# Mutations in an antibody Fv designed against acyl carrier protein

The target is a bacterial acyl carrier protein.

Target sequence: MSDDVFAAVARLLREELDLAGELRPEMRLVEDLELDSIRLLTLATAVEDRFFICLDEADEEAIVTLGDLVAVIAARRGGRDGE

Starting Fv, numbered sequentially along its heavy (H:) and light (L:) chains: VH: QVQLQESGPGLVAPSQSLSITCTVSGFSRSLKYMNWVRQPPGKGLEWLGMITSNGLTTYNSALKSRLSISKDNSKSQVFLKMNSLHTDDTARYYCARITSSGFDYWGQGTTVTVSS VL: DIVLTQSPASLSASVGETVTITCRASGNIKKRLAWYQQKQGKSPQLLVYYADKLADGVPSRFSGSGSGTQYSLKINSLQPDDFGSYYCQHDYSPLTFGGGTKLEIK

Predicted complex (target, then binder):
Amino acid sequence: MSDDVFAAVARLLREELDLAGELRPEMRLVEDLELDSIRLLTLATAVEDRFFICLDEADEEAIVTLGDLVAVIAARRGGRDGE
Amino acid sequence: QVQLQESGPGLVAPSQSLSITCTVSGFSRSLKYMNWVRQPPGKGLEWLGMITSNGLTTYNSALKSRLSISKDNSKSQVFLKMNSLHTDDTARYYCARITSSGFDYWGQGTTVTVSS
Amino acid sequence: DIVLTQSPASLSASVGETVTITCRASGNIKKRLAWYQQKQGKSPQLLVYYADKLADGVPSRFSGSGSGTQYSLKINSLQPDDFGSYYCQHDYSPLTFGGGTKLEIK
């Protein structure tokens, strides 16, 4: 997991979602960070805009924790999705 | 192309329940959250609620006690249920998807009339 | 919930004029505001998102602006096809539409 991606995501959470406190990769987006569907939309929008990636429904199903989100971002920034 | 199509009952009596189905067709990689929006005749748009791919919902707070949104991903369908109908619930009901670029696709809407 | 107050409720203007429609939020929505056009009998169509980004295929005579609690849609050089209703919408907390503006063009 890339520390620079995690730091960027943490900054994004503070800026766009007004989240405070310690953020750890094992935290679950819904259960631990208490994001509802509106806040999840805000997060998805900000991630797509900040990192120039597209998230899809399979990504949403696979992303449960903050660490999962960081891993998806790192994979999309480090590689090509379509060829 | 992505297409959204609502299917509903048309005419419903007061105090009964409304059920509307939105069928999504076409292929899209975009992350999307499905929504219900209604519009009474001659009036503005009113958001009813949103559902994520995993079934997490948020509702219009004024209507929350009467609303239920669910989905069946295997059939690409989203459902709206509204209980305890009043004549004020007469409207065109839309399903729409929201992305980072706002509501980019809307169904044609289905008209529901609540009348005796 | 953050409420959007849209003004004016109706507006008449001639072809070629420039008009501005405003949308005021009851709290900071951090530019999470979109504008839609709805022609009679049709579904809404997206014009602007994130306050000032033009949706694909929308003519450049449409523009959005604003931040915080104050937002505007400007339509330069009105065309006959611009007749209809316009709505602002935020998805910040939780999601609401403005009351609408009916634009009548002669």
């Amino acid at each position: 997991m890339s520390d620079d991606v995690f730091a960027a995501v943490a900054r994004l959470l503070r800026e766009e979602l007004d989240l405070a406190g310690e953020l750890r990769p094992e935290m679950r987006l819904v259960e631990d960070l208490e994001l509802d569907s509106i806040r999840l939309l805000t997060l998805a929008t900000a991630v797509e805009d900040r990192f120039f990636i597209c998230l899809d429904e399979a990504d949403e199903e696979a992303i449960v924790t903050l660490g999962d989100l960081v891993a998806v971002i790192a994979a999309r920034r480090g590689g090509r999705d379509g060829e | 192309q992505v297409q959204l199509q609502e299917s509903g009952p048309g005419l419903v009596a007061p105090s009964q329940s409304l059920s509307i189905t939105c069928t999504v067709s076409g292929f899209s990689r975009s992350l999307k959250y499905m929504n219900w929006v209604r519009q009474p005749p001659g009036k503005g748009l009113e958001w009813l609620g949103m559902i994520t791919s995993n079934g997490l919902t948020t509702y219009n707070s004024a209507l929350k006690s009467r609303l239920s949104i669910s989905k069946d991903n295997s059939k690409s369908q989203v459902f709206l249920k509204m209980n305890s109908l009043h004549t004020d619930d007469t409207a065109r009901y839309y399903c729409a998807r929201i992305t980072s670029s706002g509501f980019d696709y809307w169904g044609q809407g289905t008209t529901v009339t609540v009348s005796s | 919930d953050i409420v959007l107050t849209q003004s004016p409720a109706s507006l008449s203007a001639s072809v070629g004029e420039t008009v501005t429609i405003t949308c005021r939020a009851s709290g900071n929505i951090k530019k999470r505001l979109a504008w839609y056009q709805q022609k009679q009998g049709k579904s809404p169509q997206l014009l602007v998102y994130y306050a000032d980004k033009l949706a694909d295929g929308v003519p450049s005579r449409f523009s959005g602006s604003g931040s915080g609690t104050q937002y505007s849609l400007k339509i330069n050089s009105l065309q006959p096809d611009d007749f209809g209703s316009y709505y602002c919408q935020h998805d910040y907390s939780p999601l609401t539409f403005g009351g609408g503006t009916k634009l009548e063009i002669k």

All structures and effects on binding are computed, and none has been tested experimentally.

## H:p.Asn54Tyr + H:p.Ile98Phe

The mutant H:p.Asn54Tyr + H:p.Ile98Phe ranks far worse than the starting design, which remains the baseline. Originally, H:Asn54 in CDR-H2 rests against Glu61 of the target (whose residues carry no prefix), and H:Ile98 in CDR-H3 lies against Leu41. The mutant has no reliably modelled binding geometry. Either aromatic ring may be too bulky for its site, but their effects cannot be separated.

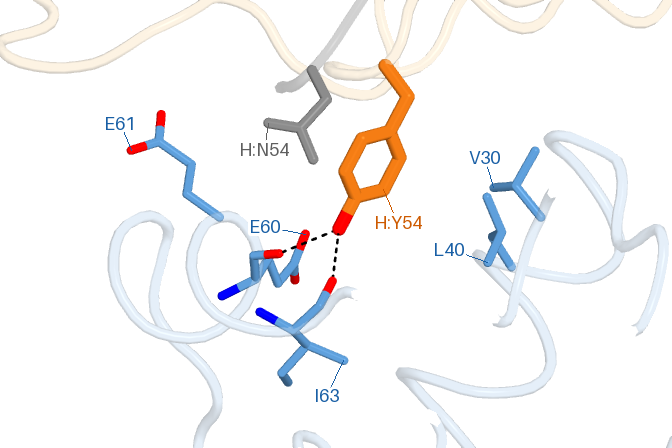
H:p.Asn54Tyr near Glu60, Glu61 and Ile63, with the old side chain in gray, the new one in orange and target residues in blue. These views use one predicted model apiece and draw its polar contacts as dashes; the text counts only contacts that most of the models share.

## H:p.Arg29Met + H:p.Thr57Ile

H:p.Arg29Met + H:p.Thr57Ile is disfavored by the calculation and is not retained. H:Arg29 in CDR-H1 forms a salt bridge with Asp56, whereas the uncharged methionine finds no stable partner. H:57 in CDR-H2 only grazes Ser37 as either threonine or isoleucine, so the lost charge pair is the likelier explanation.

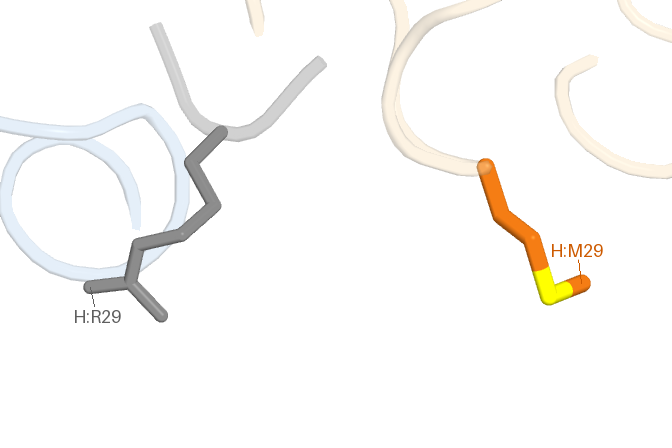
H:p.Arg29Met, with the old binder superposed on the new pose and no target residue near enough to be drawn.

## H:p.Tyr33Leu + H:p.Ile98Val + L:p.Asp91Asn

With H:p.Tyr33Leu + H:p.Ile98Val + L:p.Asp91Asn, the modelled interface deteriorates sharply, and the baseline stands. All three original residues, from CDR-H1, CDR-H3 and CDR-L3, contact Leu41. H:Tyr33 also lies against Leu40 and Glu60 and hydrogen-bonds to the latter. The mutant cannot be placed with confidence, but leucine lacks the tyrosine hydroxyl, and two smaller side chains could leave Leu41 poorly covered.

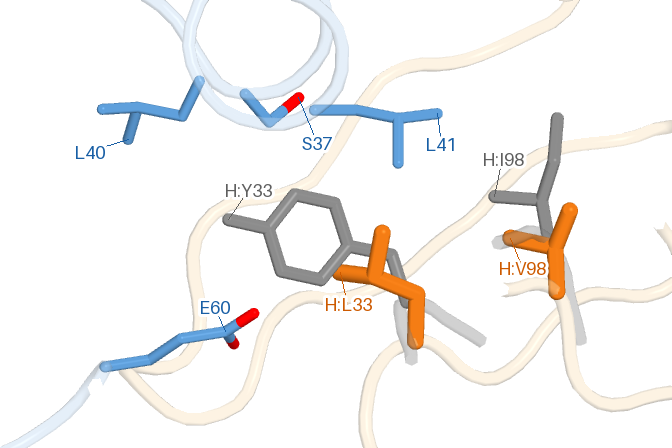
H:p.Tyr33Leu and H:p.Ile98Val with Ser37, Leu40, Leu41 and Glu60.

## L:p.Arg32Glu

L:p.Arg32Glu is predicted to diminish binding greatly and is discarded. L:Arg32 in CDR-L1 sits against Thr42, and reversing its charge leaves no dependable model of the complex. Repulsion from nearby Glu16, on an already acidic target, is a plausible cause.

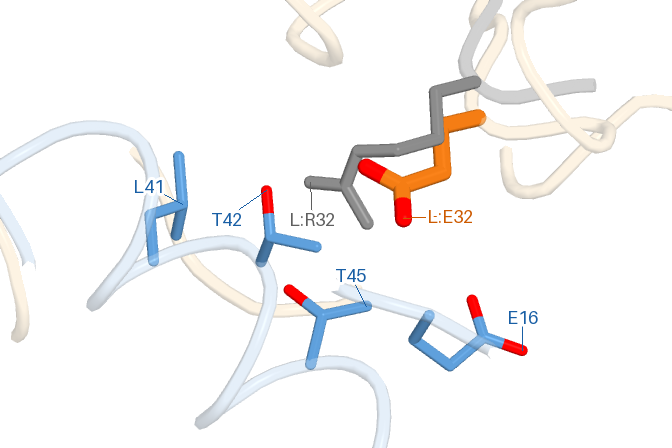
L:p.Arg32Glu with Glu16, Leu41, Thr42 and Thr45.

## H:p.Arg29Leu + H:p.Thr99Asp

The calculation strongly disfavors H:p.Arg29Leu + H:p.Thr99Asp, leaving the baseline unchanged. Leucine cannot reproduce the salt bridge from H:Arg29 to Asp56. In CDR-H3, H:Thr99 lightly touches Leu41, so aspartate would bring a negative charge near a hydrophobic side chain. Either effect could contribute, although the mutant's placement is too uncertain to show its contacts.

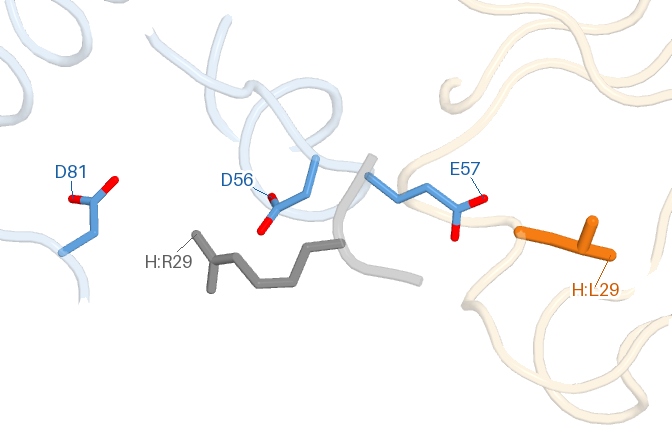
H:p.Arg29Leu superposed on the earlier design's pose, with Asp56, Glu57 and Asp81.

## L:p.Ser93Thr + L:p.Pro94Ser

L:p.Ser93Thr + L:p.Pro94Ser ranks better and becomes the baseline. In CDR-L3, L:Ser93 has no persistent contact, while threonine brushes Ile38 and Arg39. The packing of L:Pro94 against Ile38 dwindles to a light touch with serine. Elsewhere, H:Thr58 loses the hydrogen bond from its backbone to Ser37, and L:Asp91 loosens from Leu41. These contacts do not explain the gain.

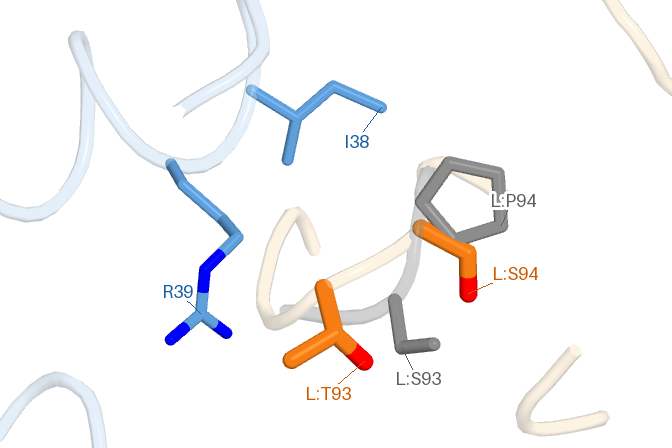
L:p.Ser93Thr and L:p.Pro94Ser with Ile38 and Arg39.

## H:p.Arg29Leu + L:p.Arg32Phe

H:p.Arg29Leu + L:p.Arg32Phe ranks far worse and is dropped. In the current baseline, H:Arg29 only skims Leu55 and Asp56, and L:Arg32 still meets Thr42. No trustworthy arrangement emerges for the mutant. Removing two positive charges may weaken attraction to the acidic target, but neither mutation is isolated here.

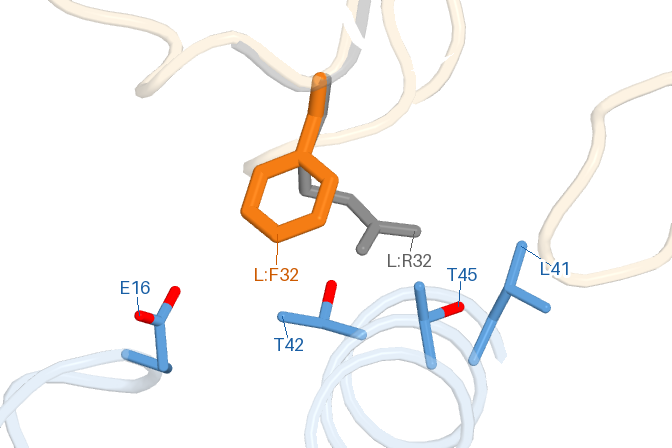
L:p.Arg32Phe superposed on the earlier design's pose, with Glu16, Leu41, Thr42 and Thr45.

## L:p.Leu95Phe

L:p.Leu95Phe is strongly disfavored by the calculation, so leucine stays. L:Leu95 in CDR-L3 makes marginal contact with Ile38, whereas phenylalanine presses against both Ile38 and Leu41. The added hydrophobic contact does not account for the result. One possibility is that the ring crowds neighboring binder residues where the two variable domains meet.

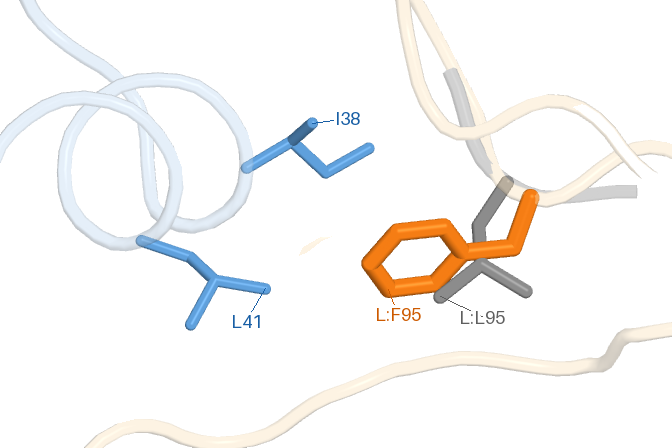
L:p.Leu95Phe with Ile38 and Leu41.

## L:p.Arg32Ile + L:p.Tyr92Arg

L:p.Arg32Ile + L:p.Tyr92Arg ranks about level with the baseline and is not adopted. L:Tyr92 in CDR-L3 hydrogen-bonds to Asp18 and the Glu16 backbone. Arginine there forms a salt bridge with Asp18, lies along Glu16 and bonds to the backbones of Glu15 and Glu16. At L:32, isoleucine trades packing against Thr42 for glancing contacts with Glu16 and Thr42.

L:Tyr50 also gains contacts with Thr45 and Asp49, but L:Lys30 loses its Asp18 salt bridge and H:Ser53 its packing against Glu57. Asp18 thus changes partners, and the gains and losses appear to cancel.

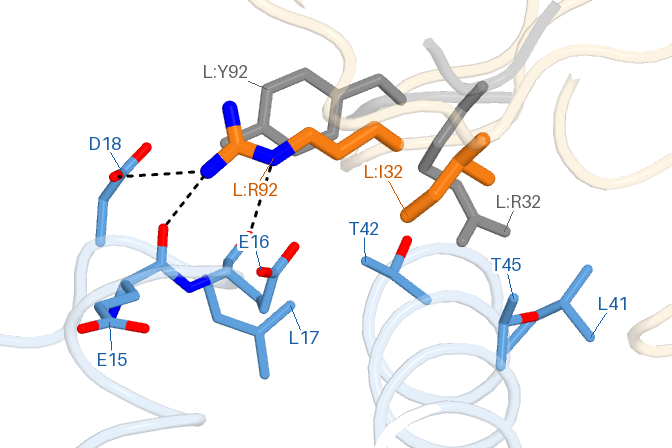
L:p.Arg32Ile and L:p.Tyr92Arg with Glu15, Glu16, Asp18 and Thr42.

## H:p.Ser100Gly

Predicted binding is essentially unchanged by H:p.Ser100Gly, and the baseline keeps serine. H:Ser100 in CDR-H3 rests on Thr45, which glycine scarcely reaches. This small side chain seems to contribute little.

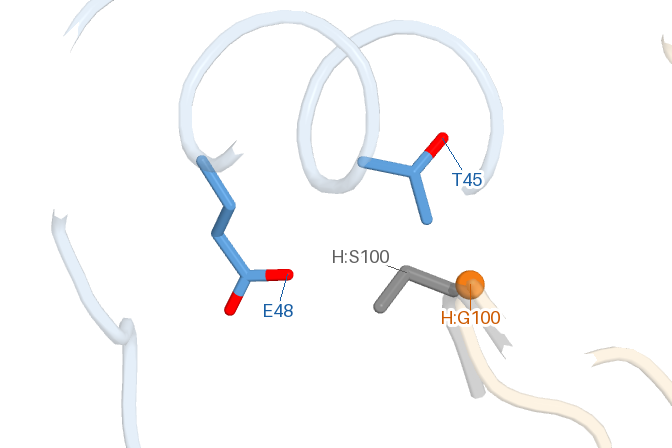
H:p.Ser100Gly with Thr45 and Glu48.

## H:p.Ile98Trp

With H:p.Ile98Trp, the modelled interface deteriorates severely, and isoleucine is retained. H:Ile98 fits against Leu41, while the tryptophan mutant has no well-defined bound position. The site probably lacks room for an indole ring. The earlier phenylalanine and valine mutants are consistent with a narrow size preference, although both carry other mutations.

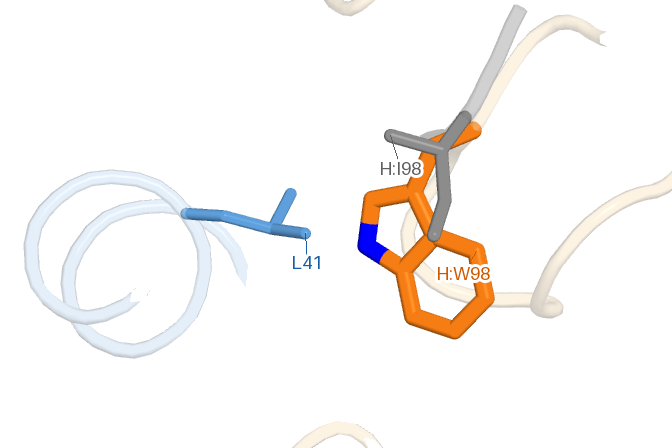
H:p.Ile98Trp beside Leu41.

## L:p.Arg32Lys

The calculation is largely indifferent to L:p.Arg32Lys, which is not carried forward. Lysine exchanges the arginine's packing against Thr42 for a salt bridge with Glu16. In addition, H:Arg29 regains its Asp56 salt bridge, the L:Asp91 backbone bonds to Thr42, and L:Tyr92 settles against Glu16, all without a clear benefit. The contrast with glutamate suggests that L:32 accepts either cation but tolerates a negative charge poorly.

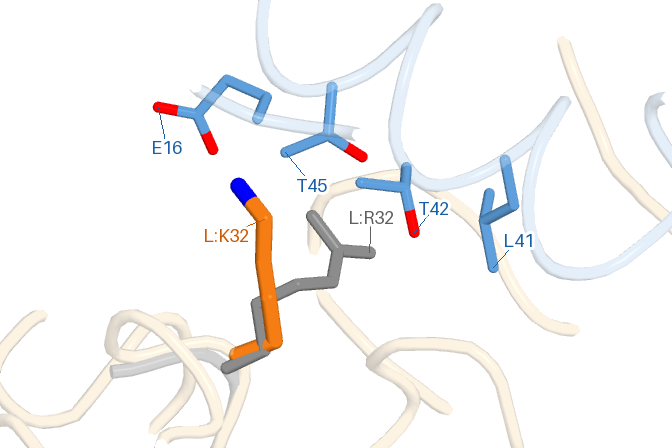
L:p.Arg32Lys with Glu16, Leu41, Thr42 and Thr45.

## H:p.Leu31Trp

H:p.Leu31Trp is predicted to boost binding and joins the baseline. H:Leu31 in CDR-H1 contacts Leu55 and Glu60 and shares a backbone-to-backbone hydrogen bond with Leu55. Tryptophan preserves these interactions and extends to Ala44, Asp59 and Ile63. The indole probably fills a partly hydrophobic recess that leucine leaves incompletely occupied. Elsewhere, H:Tyr33 gains contact with Ser37 and L:Arg32 hydrogen-bonds to Thr42, while H:Ser53 loses its packing against Glu57.

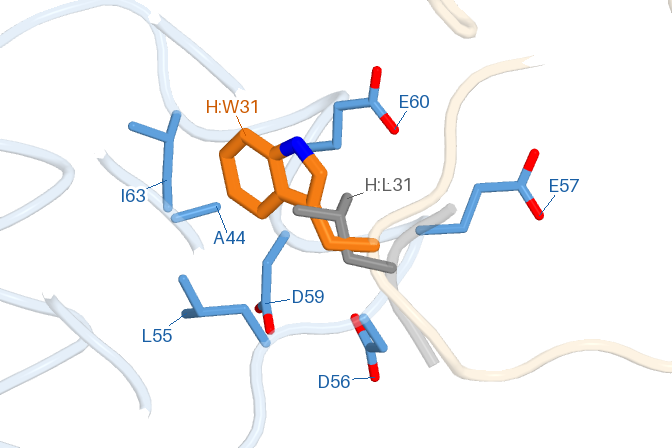
H:p.Leu31Trp with Ala44, Leu55, Asp59, Glu60 and Ile63.

## L:p.Tyr50Asn

L:p.Tyr50Asn leaves the ranking about the same and is not kept. L:Tyr50 in CDR-L2 has no lasting contact with the target, and asparagine only grazes Thr45. L:Arg32 loses its hydrogen bond and packing with Thr42, and L:Lys53 its salt bridge with Asp49, suggesting that these interactions are not decisive.

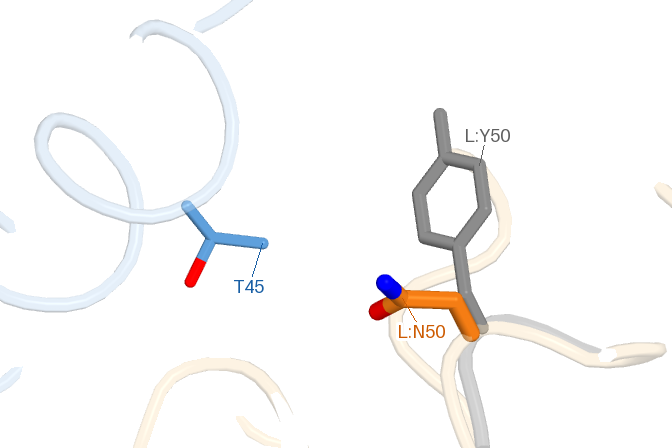
L:p.Tyr50Asn beside Thr45.

## H:p.Met50Leu + H:p.Thr58Ser + L:p.Thr93Tyr

H:p.Met50Leu + H:p.Thr58Ser + L:p.Thr93Tyr is neither clearly favored nor disfavored, so the baseline holds. In CDR-H2, H:Met50 covers Ser37 and Ile38, while H:Thr58 hydrogen-bonds to Ser37 and abuts Ile38. Their shorter replacements hardly reach either residue. Conversely, tyrosine at L:93 turns a light touch on Arg39 into firm contact.

H:Tyr33 gains a bond to the Ser37 backbone but loses packing against Leu40 and Glu60. H:Trp31 loosens from Asp59, and H:Ser53 again meets Glu57. The neutral outcome may conceal opposing effects.

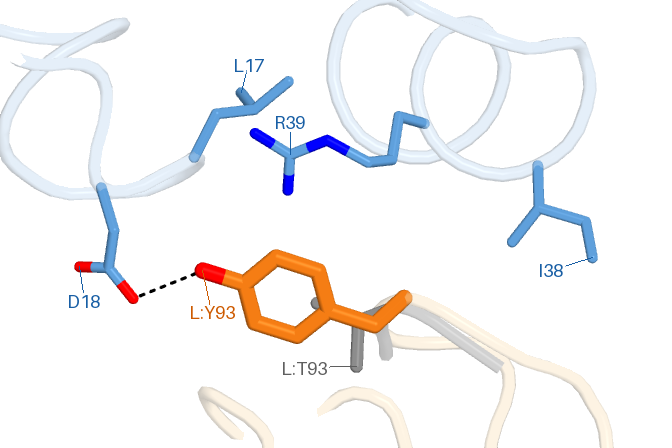
L:p.Thr93Tyr with Leu17, Asp18, Ile38 and Arg39.

## H:p.Ser53Gly + L:p.Arg32Tyr + L:p.Asp91Ser

With H:p.Ser53Gly + L:p.Arg32Tyr + L:p.Asp91Ser, the modelled interface improves, and all three mutations enter the baseline. Glycine at H:53 in CDR-H2 gives up the serine's side-chain hydrogen bond to Glu60 but keeps the backbone one. L:Tyr32 lies against Thr42 and Thr45 as arginine does, with its hydrogen bond going to Glu16 instead of Thr42. L:Asp91 only skirts Ile38, Leu41 and Thr42, whereas L:Ser91 bonds to Thr42 through its backbone.

The L:Tyr92 backbone also gains bonds to Arg39 and Thr42, and H:Asn54 meets Glu60. Packing is lost between H:Tyr33 and both Ser37 and Glu60, and between framework H:Trp47 and Ile38. Removing the aspartate's charge may let CDR-L3 settle against the target helix, but no single mutation can be credited.

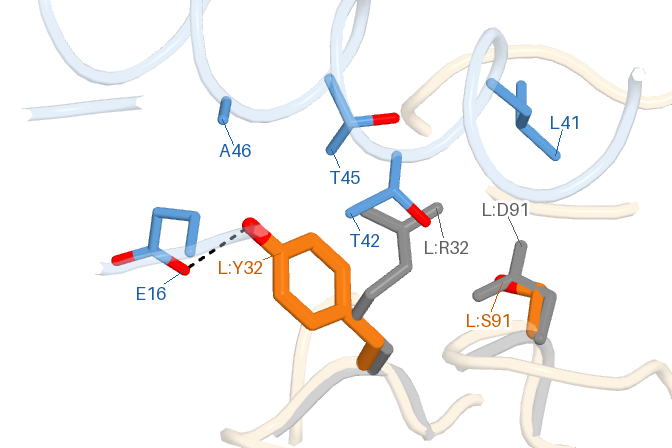
L:p.Arg32Tyr and L:p.Asp91Ser with Glu16, Leu41, Thr42 and Thr45.

## Accumulated mutations and target preferences

The best design overall carries H:p.Leu31Trp + H:p.Ser53Gly + L:p.Arg32Tyr + L:p.Asp91Ser + L:p.Ser93Thr + L:p.Pro94Ser. It ranks far better than the starting design, and its interface is predicted with confidence.

Final Fv: VH: QVQLQESGPGLVAPSQSLSITCTVSGFSRSWKYMNWVRQPPGKGLEWLGMITGNGLTTYNSALKSRLSISKDNSKSQVFLKMNSLHTDDTARYYCARITSSGFDYWGQGTTVTVSS VL: DIVLTQSPASLSASVGETVTITCRASGNIKKYLAWYQQKQGKSPQLLVYYADKLADGVPSRFSGSGSGTQYSLKINSLQPDDFGSYYCQHSYTSLTFGGGTKLEIK

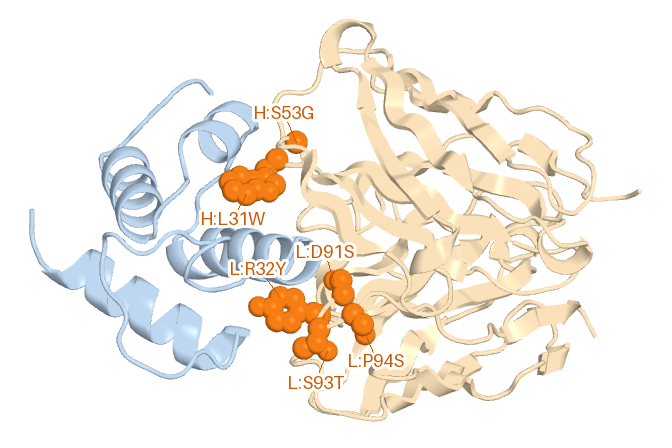
The final complex, with the target in pale blue, the binder in pale orange and side chains that differ from the start as orange spheres.

The predictions favor hydrophobic side chains sized to each site. Tryptophan at H:31, reaching Ala44, Leu55 and Ile63, provides the only gain traced to a single mutation. The helical surface from Ser37 to Leu41 is covered by H:Tyr33, H:Met50, H:Thr58 and H:Ile98 and appears less accommodating, with isoleucine preferred at H:98 and leucine at neighboring L:95.

Around this core, the models favor hydrogen-bond donors and cations facing the target's acids. H:Arg29 pairs with Asp56, H:Lys32 with Glu57, L:Lys30 with Asp18 and L:Lys53 with Asp49, although not every salt bridge seems essential. L:Tyr32 and L:Tyr92 offer hydroxyls to the region of Glu16 and Asp18, while the backbones of L:Tyr92 and the small, neutral L:Ser91 engage Thr42.

The calculations argue against aromatic bulk at H:98 or L:95 and a negative charge at L:32. Less directly, because the evidence comes from combined mutations, they also discourage hydrophobic replacements for H:Arg29, an acid at H:99 and loss of the tyrosine at H:33.